Scientist: The target is an HNH domain-containing protein from a marine sediment metagenome, possibly just one domain of it: MKQTPLRPVSKKQSKELAVRTSLKRELLDECDHTCMTCNNLRLDFRGLSLSHVIALGSGGKTTRENCLIECYPCHDEYEKHAERRPEWQKVKFNIE

The starting binder is a nanobody, numbered sequentially along its chain: EVQLVESGGGLVQAGGSLRLSCVASGITLSNRLMAWYRQPPGNERDWVATIIGKLIYYADSVKGRFTVSRDNAKNTLYLQMNSLEPEDTATYYCWDDLGDIWGQGTLVTVSS

A model of the two together, with the target as the first chain:
Amino acid sequence: MKQTPLRPVSKKQSKELAVRTSLKRELLDECDHTCMTCNNLRLDFRGLSLSHVIALGSGGKTTRENCLIECYPCHDEYEKHAERRPEWQKVKFNIE
Amino acid sequence: EVQLVESGGGLVQAGGSLRLSCVASGITLSNRLMAWYRQPPGNERDWVATIIGKLIYYADSVKGRFTVSRDNAKNTLYLQMNSLEPEDTATYYCWDDLGDIWGQGTLVTVSS
């Protein structure tokens, strides 16, 4: 049986979570709660996420230069298929 | 039904400024993802800027020189172009992402 300790979030994880929460709040307000990819066309019950263009595991950072607001259908699709992103995003975020 | 009409283009000397307008009908521009593109003579269309709510992204080639704004009362998107250079010569188009609607364009010619 796997024992999962009741532990506080690590100091590093807590700092990263705070950065994500703050950036998401700022961007949501600035974009008027609009999916930056489909303009809320595909918005579903899960709402809007903070998407990393370059994943954290691949060296991406939680910054305005690497993050955007997306609905979950867009997040799911373009995490797997970044080449299908709108042209303006591919140019702005250097995706190819 | 839905139309975007650009205006404000013309001939301007290098270093000059020009303000383009994009008037929308059939849609309300507030809170829509809109963009400016340009097509230099004989070349492919290039992305210039995108506005989403209050958030504005610019192509590197125009950042610091061009400013996008939106007047919701007039249902109009603006492109203020400063420090114009001959390579800014192009037909400028506004674009509505949701409807995939383009205007007919307005020609900007920058002479040296």

Where do they meet?

Colleague: On the target's helical residues L27, D29 to C31, W88, V91 and K92, and on loop residues between D32 and L41. The nanobody's CDR2 and framework W47 supply most contacts, while CDR1 and CDR3 touch the loop. All structures here are generated by a model, and the effects on binding are predicted from them, not measured.

Scientist: Each round modifies the reference, our best design so far. What happens with L55H in CDR2 and L98F in CDR3?

Colleague: The pair ranks far worse, with no reliable pose. L55 lies against target L27, E30, C31 and M36, and L98 against target L41. Either ring could be a poor replacement for leucine, but their effects can't be separated.

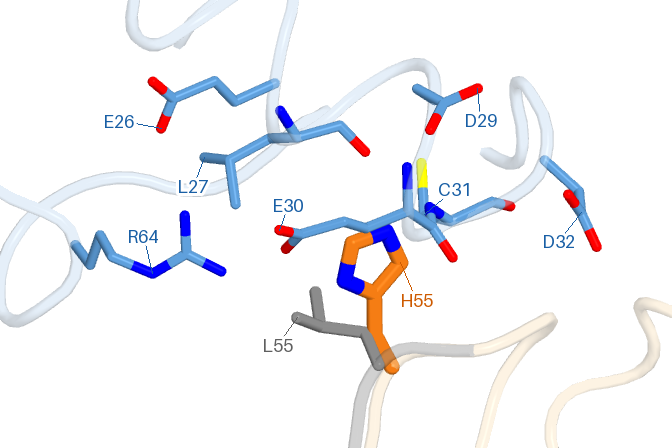
L55H overlaid on the reference pose near target L27, E30 and C31, with the old side chain gray, the new one orange and target residues blue. Dashes in these pictures mark polar contacts in a single prediction; the text goes by what most predictions agree on, which may be fewer bonds.

Scientist: What about R32S in CDR1 with Y57M in CDR2?

Colleague: That also ranks far worse, and the binder can't be placed confidently. R32 only grazes target N39, whereas Y57 rests on target W88, K92 and F93. Losing that ring is a plausible cause, though R32S may contribute.

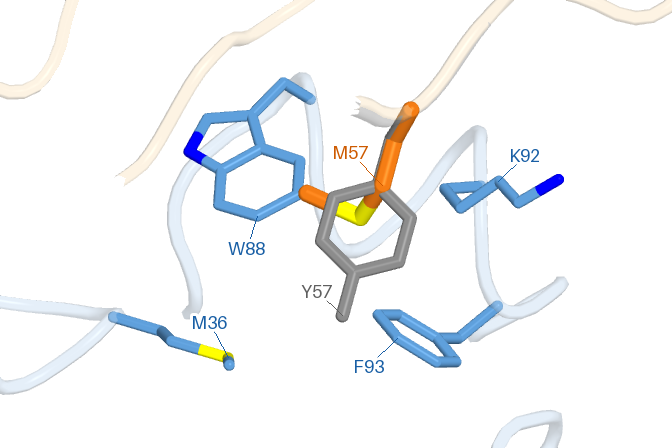
Y57M overlaid on the reference pose beside target W88, K92 and F93.

Scientist: And N31G in CDR1?

Colleague: It ranks about the same, so the reference stays. Both residues just brush target D32, T34 and N39, suggesting the side chain adds little. Elsewhere, binder L33 leaves target W88, and binder K54 loses a hydrogen bond to target D29 and a salt bridge to D32, at no apparent cost.

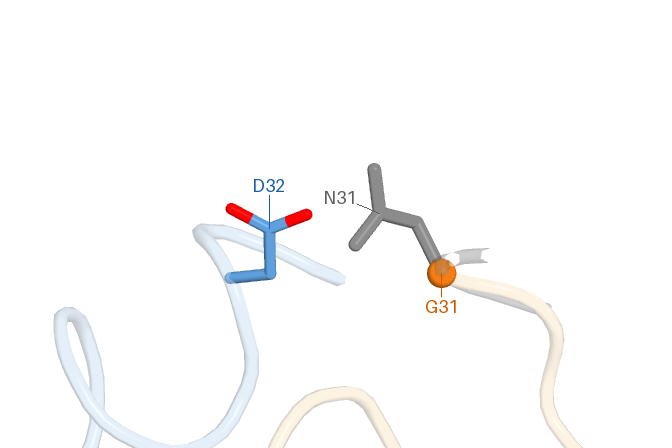
N31G next to target D32.

Scientist: How does G53F in CDR2 fare?

Colleague: Far worse, with no dependable pose. The glycine sits at the edge of target E30, C31 and D32, where a rigid, hydrophobic ring may be hard to accommodate.

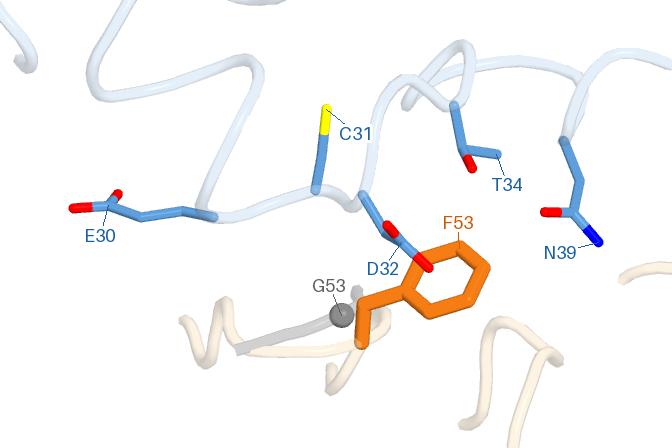
G53F near target E30, C31 and D32.

Scientist: What does I52H do, also in CDR2?

Colleague: It ranks far worse, and the model finds no convincing arrangement. I52 nestles among target C31, T34, M36 and W88. That largely nonpolar patch probably suits a branched hydrocarbon better than a flat, polar ring.

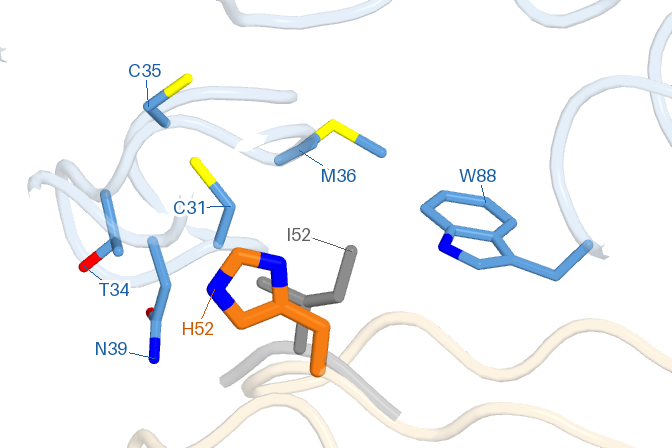
I52H among target C31, T34, M36 and W88.

Scientist: Suppose we combine N31F and I52G?

Colleague: The result ranks far worse, again without a trustworthy pose. Glycine removes the side chain filling that patch, while phenylalanine adds bulk near target D32 and N39. Either could be responsible.

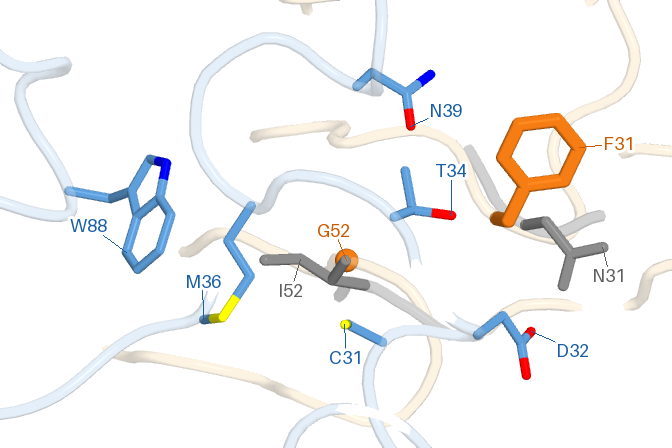
I52G and N31F with target C31, D32, M36, N39 and W88.

Scientist: What about L98T in CDR3?

Colleague: This ranks better and becomes the reference. Leucine touches target L41, while threonine settles against target N39, whose amide may suit a small polar neighbor. The L33 and K54 contacts lost with N31G disappear here too, so they seem dispensable.

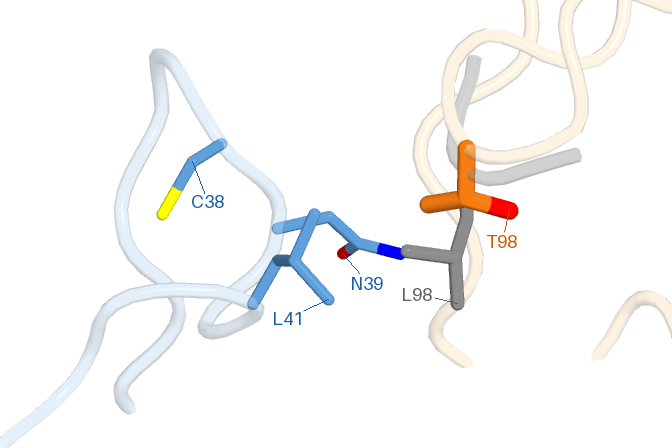
L98T beside target C38, N39 and L41.

Scientist: And I52F on that background?

Colleague: It ranks far worse, leaving the pose uncertain. Phenylalanine is hydrophobic, so that property alone isn't enough. Taken with histidine, it suggests the space between target C31, T34, M36 and W88 fits isoleucine's shape but not a ring.

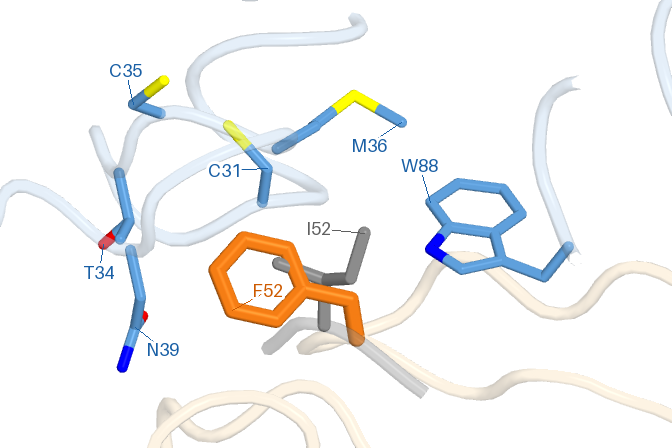
I52F among target C31, T34, M36 and W88.

Scientist: How does L33S in CDR1 compare?

Colleague: It ranks worse. Leucine leans on target M36 and N39, but serine hardly reaches N39 and loses M36. The position appears to need enough hydrocarbon to meet the methionine.

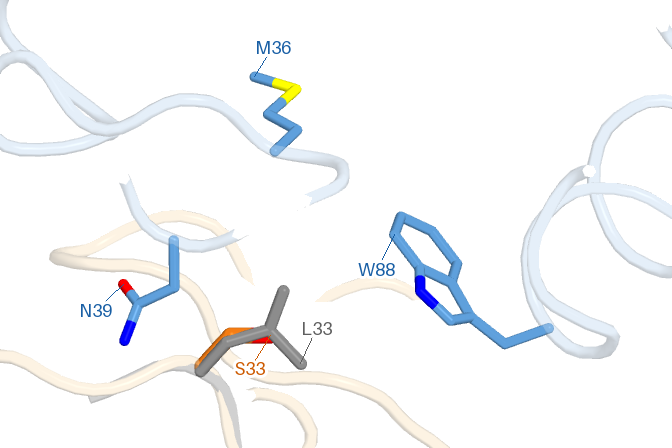
L33S near target M36, N39 and W88.

Scientist: What comes of T50K in CDR2?

Colleague: A design that ranks far worse. Both residues contact target W88. Binder I52 loses target T34, and binder T98 gains a hydrogen bond to target N39. Those shifts hardly explain so large a drop, though a long, charged side chain may be costly to bury here.

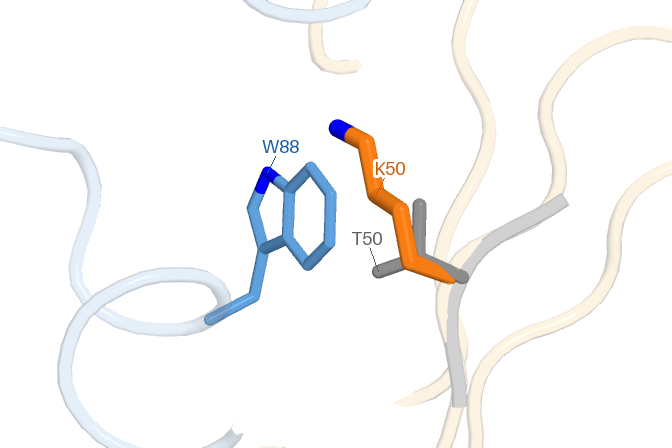
T50K against target W88.

Scientist: And the substitution L33I?

Colleague: It ranks better, giving a new reference. Isoleucine keeps leucine's contacts with target M36 and N39, and two hydrogen bonds to that asparagine appear, from the binder's N31 backbone and from T98. Branching nearer the backbone may position CDR1 more favorably against the target loop.

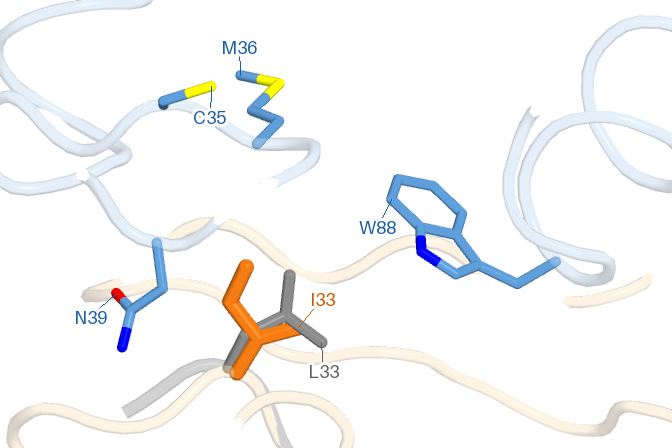
L33I beside target C35, M36, N39 and W88.

Scientist: What about L55R together with Y57W?

Colleague: Together they rank far worse, and no credible pose emerges. In the reference, both positions touch target M36, with L55 also on E30 and C31, and Y57 on W88, K92 and F93. Added charge or bulk could disrupt that packing, but neither substitution is isolated.

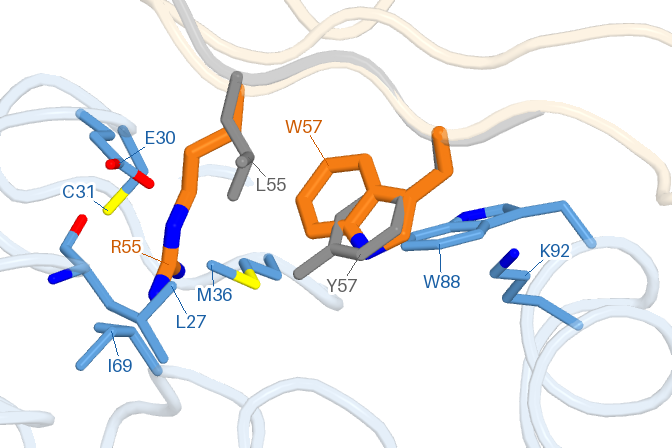
Y57W and L55R overlaid on the reference pose near target E30, M36, W88 and K92.

Scientist: And Y57F alone?

Colleague: That ranks worse. The ring still meets target M36, W88 and K92 but loses F93, and binder L55 slips off target C31. Tyrosine's hydroxyl may add reach or help seat CDR2, although it shows no hydrogen bond to the target.

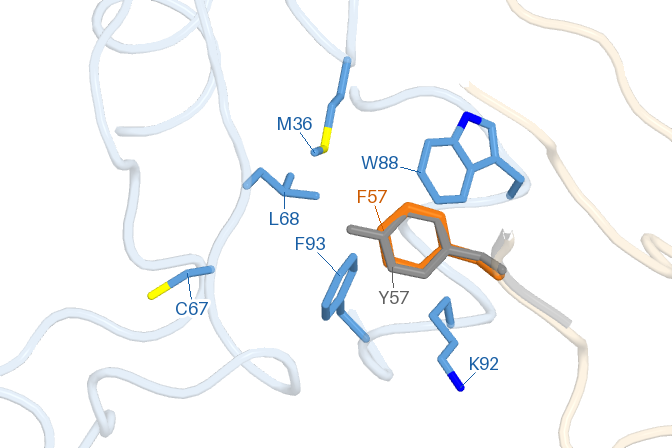
Y57F with target M36, W88, K92 and F93.

Scientist: Where does K54R in CDR2 land?

Colleague: Level with the reference, so lysine stays. In the current reference, K54 again forms a salt bridge with target D32, and arginine pairs with target D29 instead. Both hydrogen-bond to the backbones of D29 and E30. Either positive side chain seems to suit this acidic stretch.

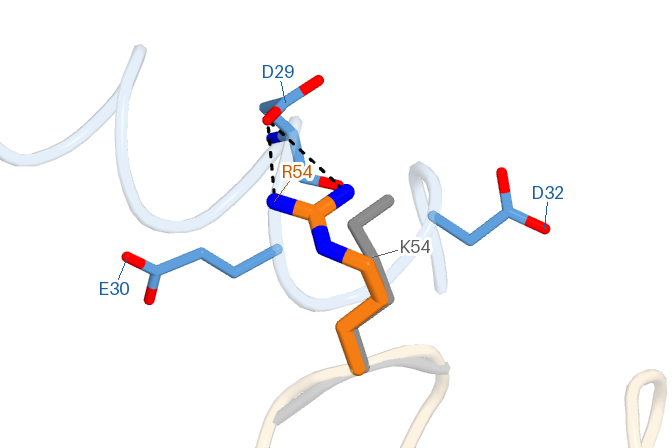
K54R near target D29, E30 and D32.

Scientist: What happens with D97R and T98L in CDR3?

Colleague: The combination ranks better and is carried forward. D97 scarcely touches the target, whereas arginine hydrogen-bonds to the backbone of target T37 and lies against C38. Leucine gives up threonine's hydrogen bond but contacts both target N39 and L41. Binder I33 gains contact with target T34 and a backbone hydrogen bond to N39, while binder L55 loses its backbone bond to target E30 and Y57 leaves M36.

Arginine's reach is an appealing explanation, since leucine ranks below threonine alongside D97. Still, D97R is never tested alone.

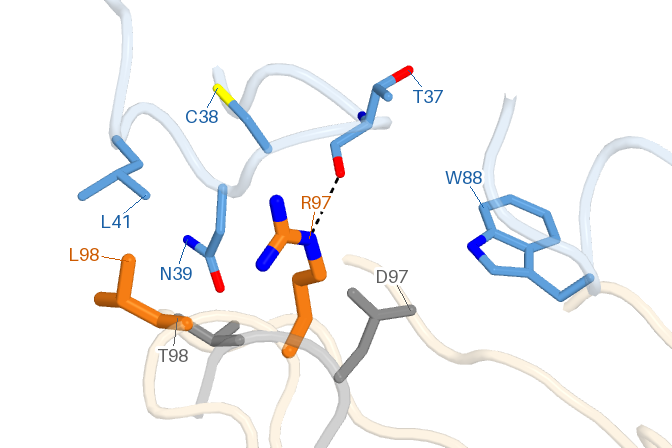
T98L and D97R along target T37, C38, N39 and L41.

Scientist: How about I33W?

Colleague: It ranks far worse. Tryptophan keeps target N39 and reaches T37, C38, P86 and W88, but abandons T34 and M36. The backbone hydrogen bonds from binder positions 31 and 33 to N39 vanish, and binder I52 loses target C31. The large ring apparently spreads its contacts at the expense of the existing fit.

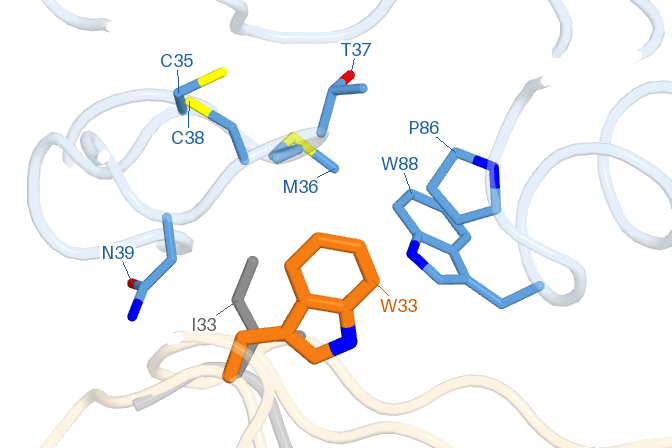
I33W among target M36, T37, C38, N39, P86 and W88.

Scientist: And G53Q?

Colleague: The ranking is essentially unchanged, and glycine is retained. Glutamine rests on target C31 and D32, which glycine only skims, without a predicted benefit. So a side chain can fit here, and phenylalanine's problem is more likely its rigid, nonpolar ring.

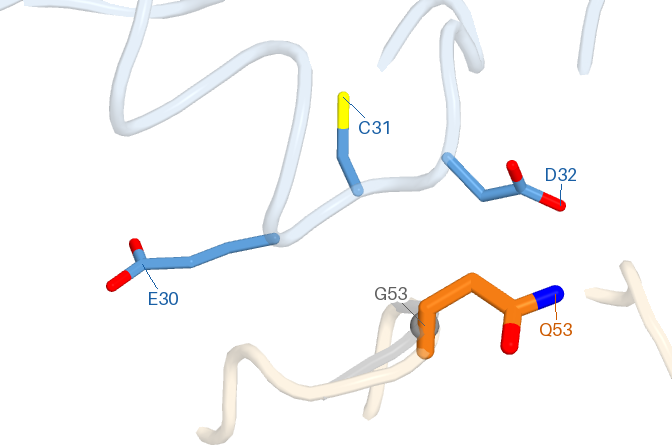
G53Q beside target E30, C31 and D32.

Scientist: Which design is best overall?

Colleague: The one carrying L33I and D97R, with position 98 back at leucine. It ranks far better than the start and has a confidently predicted interface: EVQLVESGGGLVQAGGSLRLSCVASGITLSNRIMAWYRQPPGNERDWVATIIGKLIYYADSVKGRFTVSRDNAKNTLYLQMNSLEPEDTATYYCWDRLGDIWGQGTLVTVSS

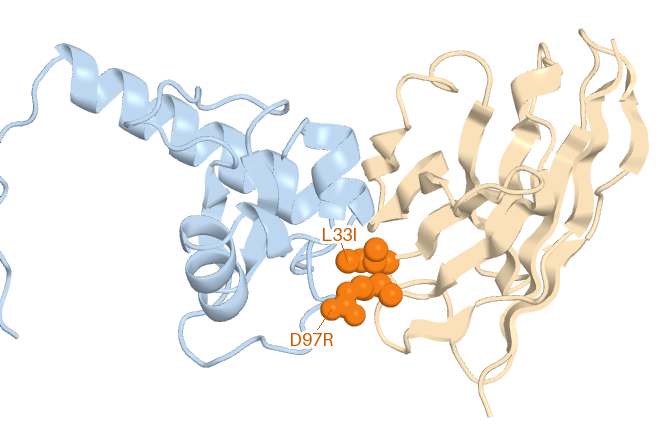
The final complex, with the target pale blue, the binder pale orange and side chains that differ from the start as orange spheres.

Scientist: What does this target want from a binder?

Colleague: The predictions favor medium-sized aliphatic side chains around target M36, namely the binder's I33 and I52, with L55 alongside. The target's W88 and K92 are covered by binder W47 and Y57, with tyrosine preferred over phenylalanine at 57, and a small T50 also rests on W88.

Around that core, they favor lysine or arginine at binder position 54 facing the acidic stretch, CDR1 backbone hydrogen bonds to target N39, and the binder's R97 and L98 together along target T37 to L41. Binder position 31 tolerates glycine, and 53 tolerates glutamine.

They argue against rings at binder position 52, phenylalanine at 53, lysine at 50, and serine or tryptophan at 33. Extra contacts seem to help only when the packing around target M36 and W88 is preserved.